# Nanobody variants against a DNA-entry nuclease

Target, DNA-entry nuclease from Heyndrickxia oleronia (possibly a single domain): MEEQVVYDKLGRMKYNPEFHENHNKPYTTKEIAYICKNFKVMPIKTLALSVGRTENAVRYLVDRLKRDDLFDFYLKHEL

Starting nanobody, numbered sequentially along the chain: DVQLVESGGGLVQPGGSLRLSCAASESLFEILDLAWYRQGPGEQRELVAVIMNNGTAKYADSVKGRFTISRDNAKNMVYLLMSNLRPEDTAVYYCNRYAQEPWGQGTQVTVSS

All structures and binding outcomes here are computed rather than measured.

## Round 1

D33N + A57V comes out far behind the starting design in the prediction, with no reliable pose. The binder's Asp33, in CDR1, hydrogen-bonds to and packs against target Thr29 and Tyr74, whereas its Ala57 only grazes target Phe73. Asparagine keeps aspartate's size but trades an acceptor oxygen for a donor group, which may upset those bonds.

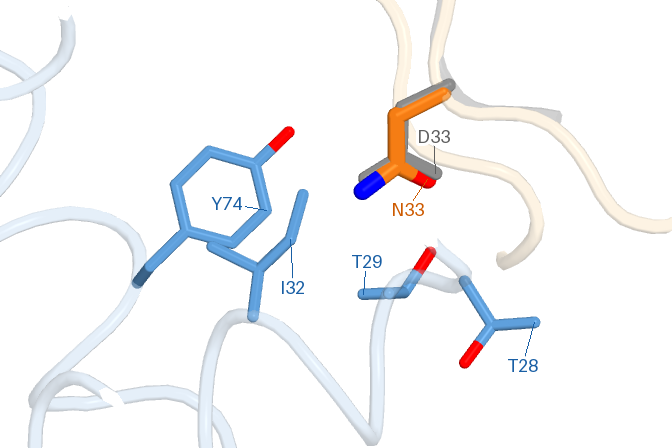
D33N (old side chain gray, new orange) laid onto the earlier pose beside target Thr29 and Tyr74 (blue). Each close-up shows one of several predicted models, with close polar atoms joined by dashes; the description keeps to bonds found in a majority of the models.

## Round 2

L32I + D33Y also falls far behind the starting design, still the running best, and cannot be docked with confidence. The binder's Leu32 rests on target Pro26, and isoleucine alters its branching. Tyrosine replaces the neighboring carboxylate with a bulky ring that may not fit between the target's Thr29 and Tyr74.

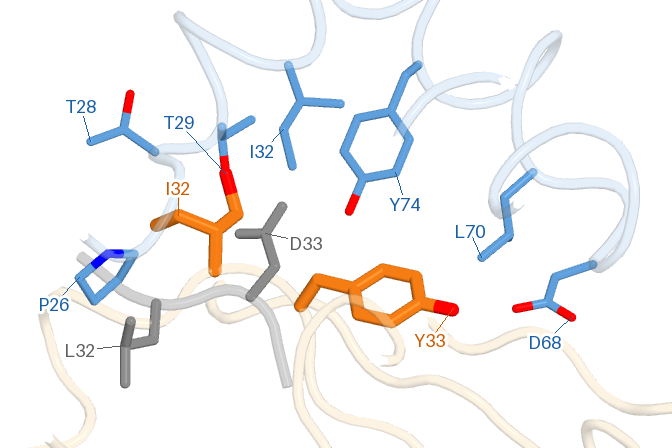
L32I + D33Y with target Pro26, Thr29 and Tyr74.

## Round 3

For D33Y + V50I, the prediction is far behind the running best, again without a trustworthy pose. The binder's Val50, in CDR2, sits against target Leu70 and Phe73, and isoleucine preserves its hydrophobic character. Losing the binder's Asp33 is the likelier cause.

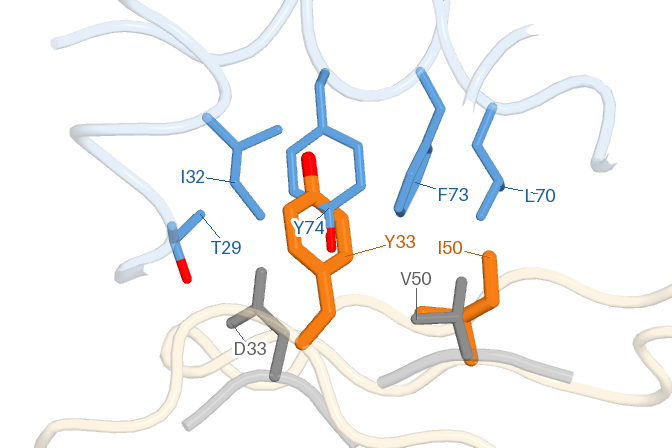
D33Y + V50I laid onto the earlier pose near target Thr29, Leu70, Phe73 and Tyr74.

## Round 4

D33G + R97W lands far behind, and the model finds no convincing placement. Glycine removes the side chain that bonds to target Thr29 and Tyr74. Tryptophan adds bulk in CDR3, where the binder's Arg97 only brushes target Pro26 and Arg64. Either could be responsible.

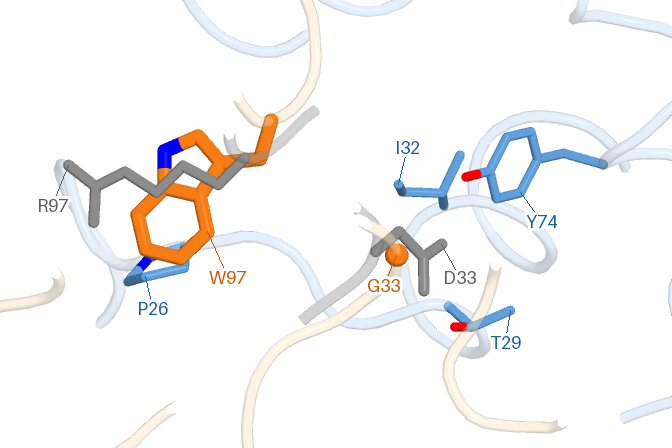
D33G + R97W laid onto the earlier pose near target Pro26, Thr29 and Tyr74.

## Round 5

K58D + Y98N comes out far behind, with no dependable pose. The binder's Lys58 forms a salt bridge with target Asp69, so aspartate would bring like charges together. The binder's Tyr98 packs among target Leu61, Leu65 and Leu70 while hydrogen-bonding to Asp68 and the backbone of Arg64 and Leu65. Asparagine is probably too short and polar to do both jobs.

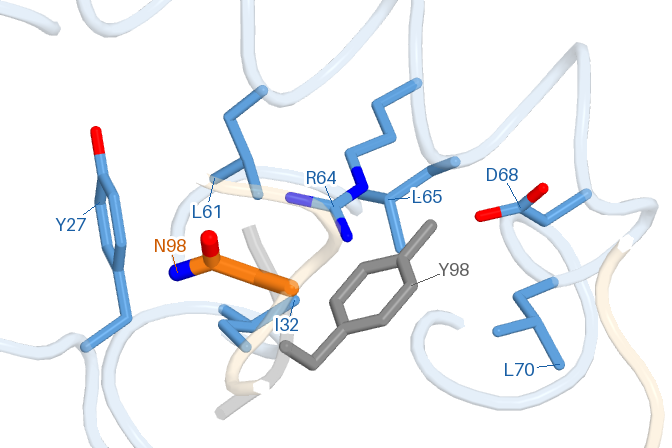
Y98N laid onto the earlier pose among target Leu61, Arg64, Leu65, Asp68 and Leu70.

## Round 6

The prediction puts K58I + N96E behind the running best. The binder's Ile58 still packs against target Leu70 and Phe73 but loses lysine's salt bridge and hydrogen bond to Asp69. The binder's Glu96 turns a glancing contact with target Arg64 into a salt bridge. That gain apparently fails to offset the losses, which include packing by the binder's Val50 and Asp33.

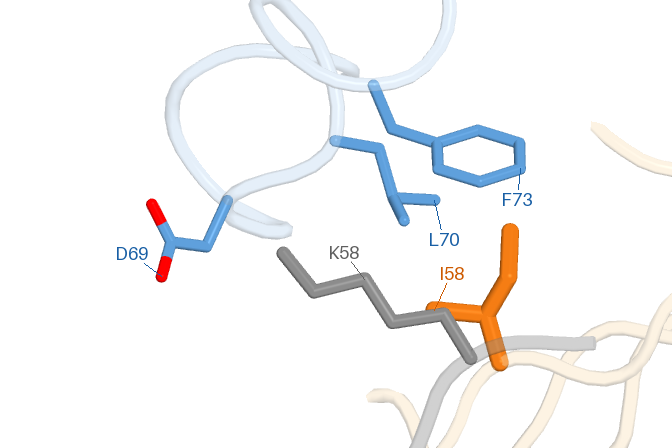
K58I with target Asp69, Leu70 and Phe73.

## Round 7

M52L + K58N comes out about level, and the running best stands. In CDR2, Leu52 keeps methionine's packing on target Thr29, Phe73 and Tyr74 but no longer reaches His77. The binder's Asn58 gives up target Asp69, and some packing on target Arg64 and Asp68 disappears too. The salt bridge thus seems dispensable, at least alongside Leu52.

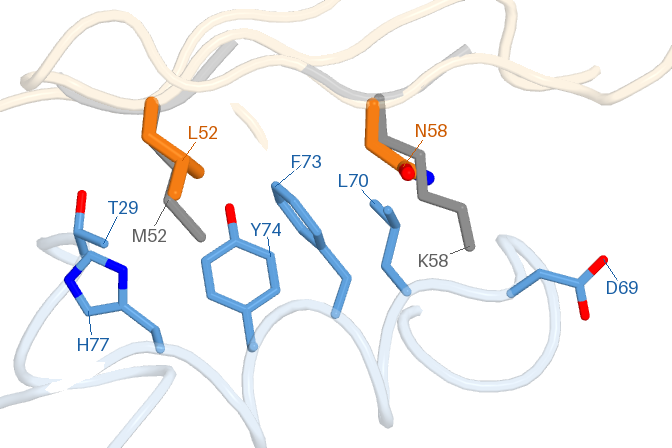
M52L + K58N with target Thr29, Asp69, Phe73, Tyr74 and His77.

## Round 8

T56R + Y98R finishes far behind in the prediction, its pose unresolved. The binder's Thr56 lies against target Phe73, and its Tyr98 against the target's leucine cluster. Both changes put long, charged side chains on hydrophobic surface, and Arg98 may also be repelled by target Arg64.

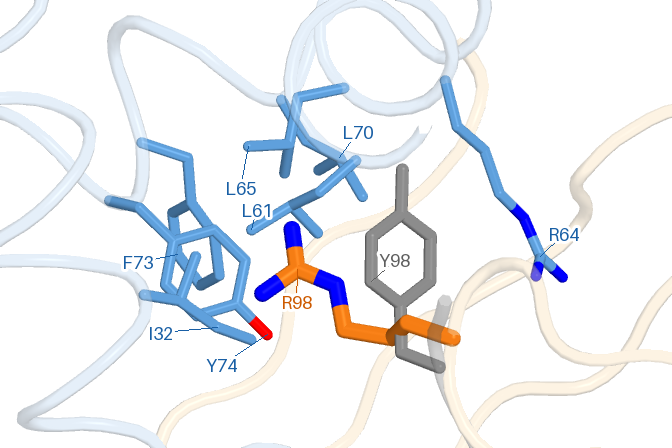
Y98R laid onto the earlier pose near target Leu61, Arg64, Leu65 and Leu70.

## Round 9

V50I + M52L comes out ahead in the prediction and becomes the running best. The binder's Ile50 packs on target Leu70 and Tyr74, where valine met Leu70 and Phe73. Its Leu52 again covers target Thr29, Phe73 and Tyr74 without His77. The branched pair plausibly fits this aromatic helical surface more snugly, though neither change is tested alone.

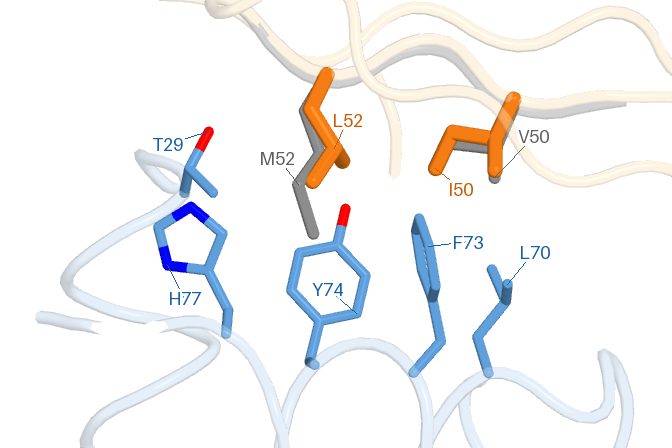
V50I + M52L with target Thr29, Leu70, Phe73, Tyr74 and His77.

## Round 10

D33Y + N53V drops far behind the new running best and yields no credible pose. The binder's Asp33 and Asn53 both hydrogen-bond to target Thr29. Valine's side chain cannot do so, and tyrosine has a very different reach, so the threonine probably loses both partners.

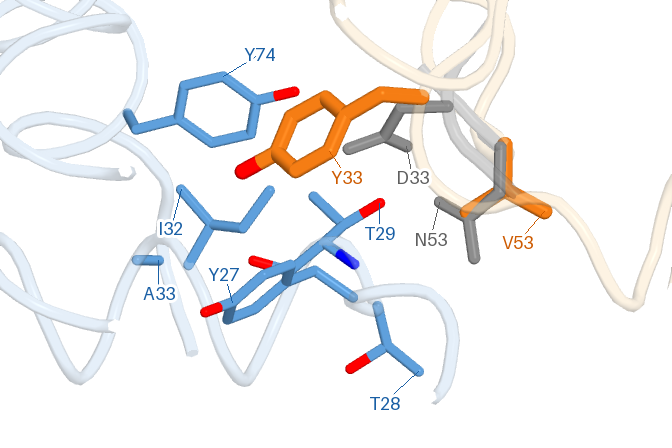
D33Y + N53V laid onto the earlier pose around target Thr29 and Tyr74.

## Round 11

With A99P + Q100P, the prediction comes out ahead, and both CDR3 changes join the running best. Pro99 adds target Leu61 to alanine's contact with Tyr27. Pro100 packs on target Arg64, which glutamine only skimmed. The binder's Tyr98 gains target Tyr74, although its Tyr37 and Glu101 lose hydrogen bonds to target Arg64 and Tyr60, respectively. The prolines may stiffen the loop while supplying compact nonpolar surface.

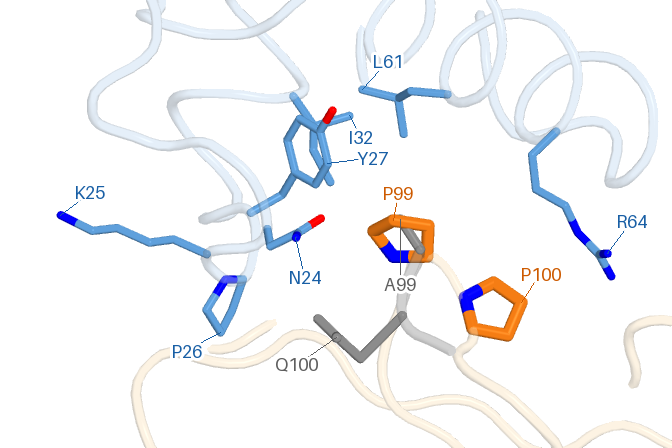
A99P + Q100P with target Tyr27, Leu61 and Arg64.

## Round 12

I31Q + Y98D comes out far behind the running best. The binder's Gln31 loses isoleucine's faint contact with target Thr28. Its Asp98 merely grazes target Tyr27, abandoning tyrosine's packing on Leu65, Leu70 and Tyr74 and its bonds to Arg64 and Asp68. The pose shifts, and framework Tyr37 leaves target Asp68. A short carboxylate appears ill suited to this hydrophobic patch with an acidic edge.

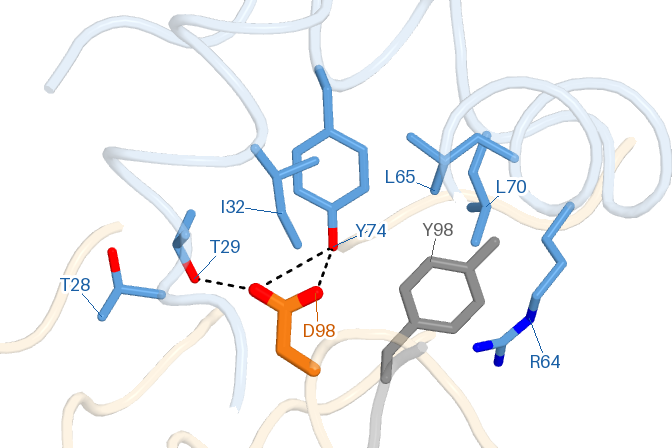
Y98D with target Arg64, Leu65, Leu70 and Tyr74.

## Round 13

N53T + T56A is roughly even in the prediction and is not carried forward. The binder's Thr53 preserves the hydrogen bond to target Thr29, while its Ala56 retains only slight contact with target Phe73. Either small polar residue seems adequate at position 53, and packing from position 56 looks expendable.

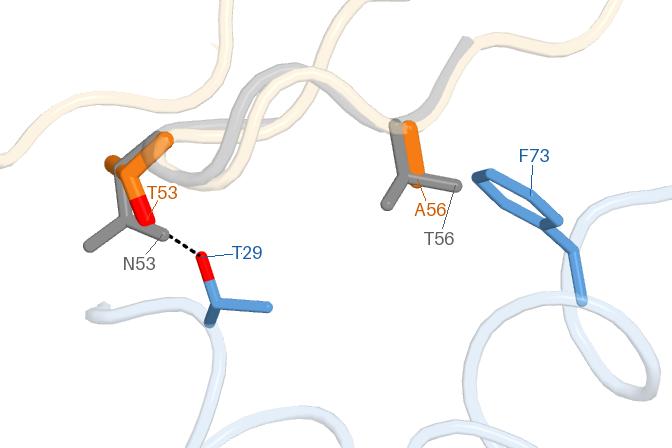
N53T + T56A with target Thr29 and Phe73.

## Round 14

The prediction leaves N54D + A57T about level with the running best, which stays. The binder's Asp54 gains a hydrogen bond to target His77, and its Thr57, like alanine, hardly meets target Phe73. A bond at the interface's edge may gain little over bonding to water.

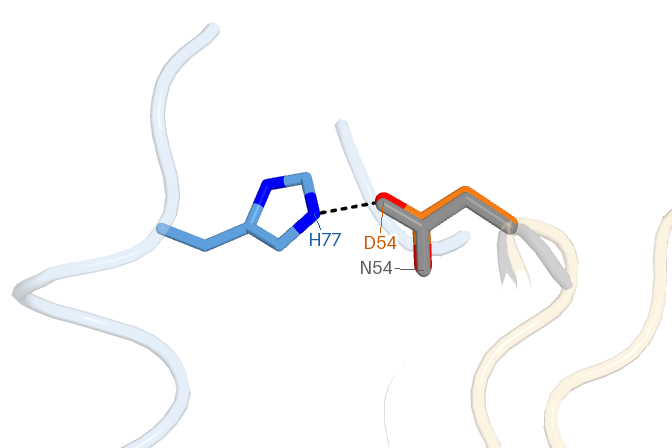
N54D with target His77.

## Round 15

F29L + N53T comes out neither clearly ahead nor behind and is set aside. Neither phenylalanine nor leucine at binder position 29 makes lasting contact with the target. The binder's Thr53 again maintains the bond to target Thr29, so the interface is essentially unchanged.

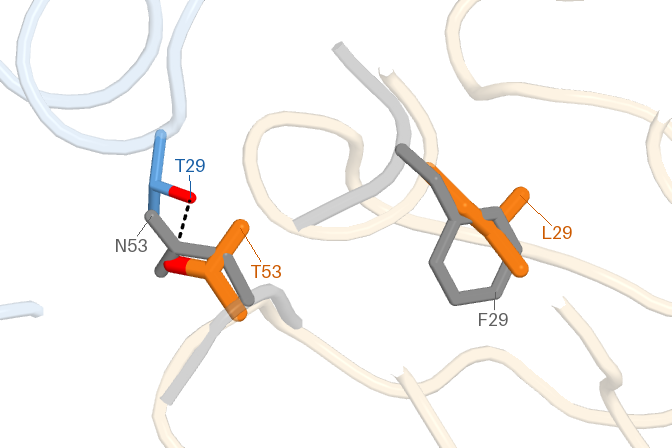
F29L + N53T with target Thr29.

## Round 16

K58R + P100D comes out behind in the prediction. The binder's Arg58 keeps lysine's bonds to target Asp69 and adds packing on Leu70. Its Asp100 exchanges proline's packing on target Arg64 for a backbone hydrogen bond. The binder's Tyr37, Pro99 and Glu101 also gain hydrogen bonds, but its Tyr98 loses the bond to the target's backbone and its Leu32 leaves target Pro26. Reduced loop rigidity may be the cost, though the contacts do not settle this.

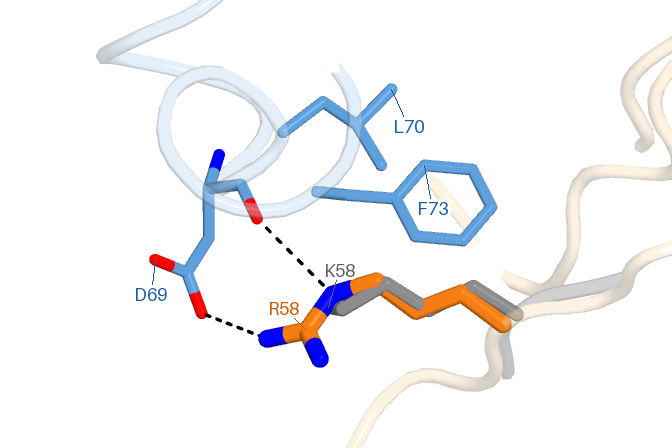
K58R with target Asp69, Leu70 and Phe73.

## Final design

The best design overall, from round 11, carries V50I + M52L + A99P + Q100P. It comes out ahead of the start in the prediction, with a moderately confident interface.

Final sequence: DVQLVESGGGLVQPGGSLRLSCAASESLFEILDLAWYRQGPGEQRELVAIILNNGTAKYADSVKGRFTISRDNAKNMVYLLMSNLRPEDTAVYYCNRYPPEPWGQGTQVTVSS

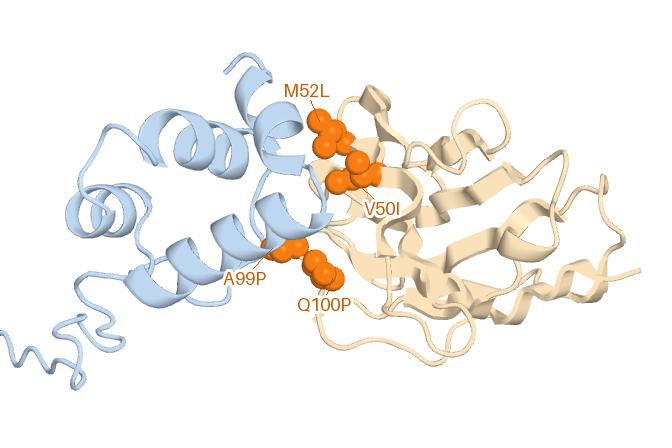
The final complex, with the target pale blue, the binder pale orange and the changed side chains as orange spheres.

## What the target asks of a binder

The predictions favor keeping Asp33 and Tyr98 in the binder. Aspartate offers compact hydrogen bonding to target Thr29 and Tyr74, while tyrosine combines a ring for target Leu65 and Leu70 with a hydroxyl suited to polar partners such as Asp68. Every variant replacing either falls far behind, although each also carries a second change.

Around these anchors, the predictions favor branched hydrophobic residues at binder positions 50 and 52 against target Leu70, Phe73 and Tyr74, and prolines at 99 and 100 against target Tyr27, Leu61 and Arg64. Binder position 53 accepts asparagine or threonine as a partner for target Thr29. The binder's Lys58 complements target Asp69 but appears less essential, and framework Tyr37 and Leu47 remain against target Asp68.

The predictions argue against losing the carboxylate at binder position 33, putting short polar or charged residues at 98, and trading established packing for extra polar contacts.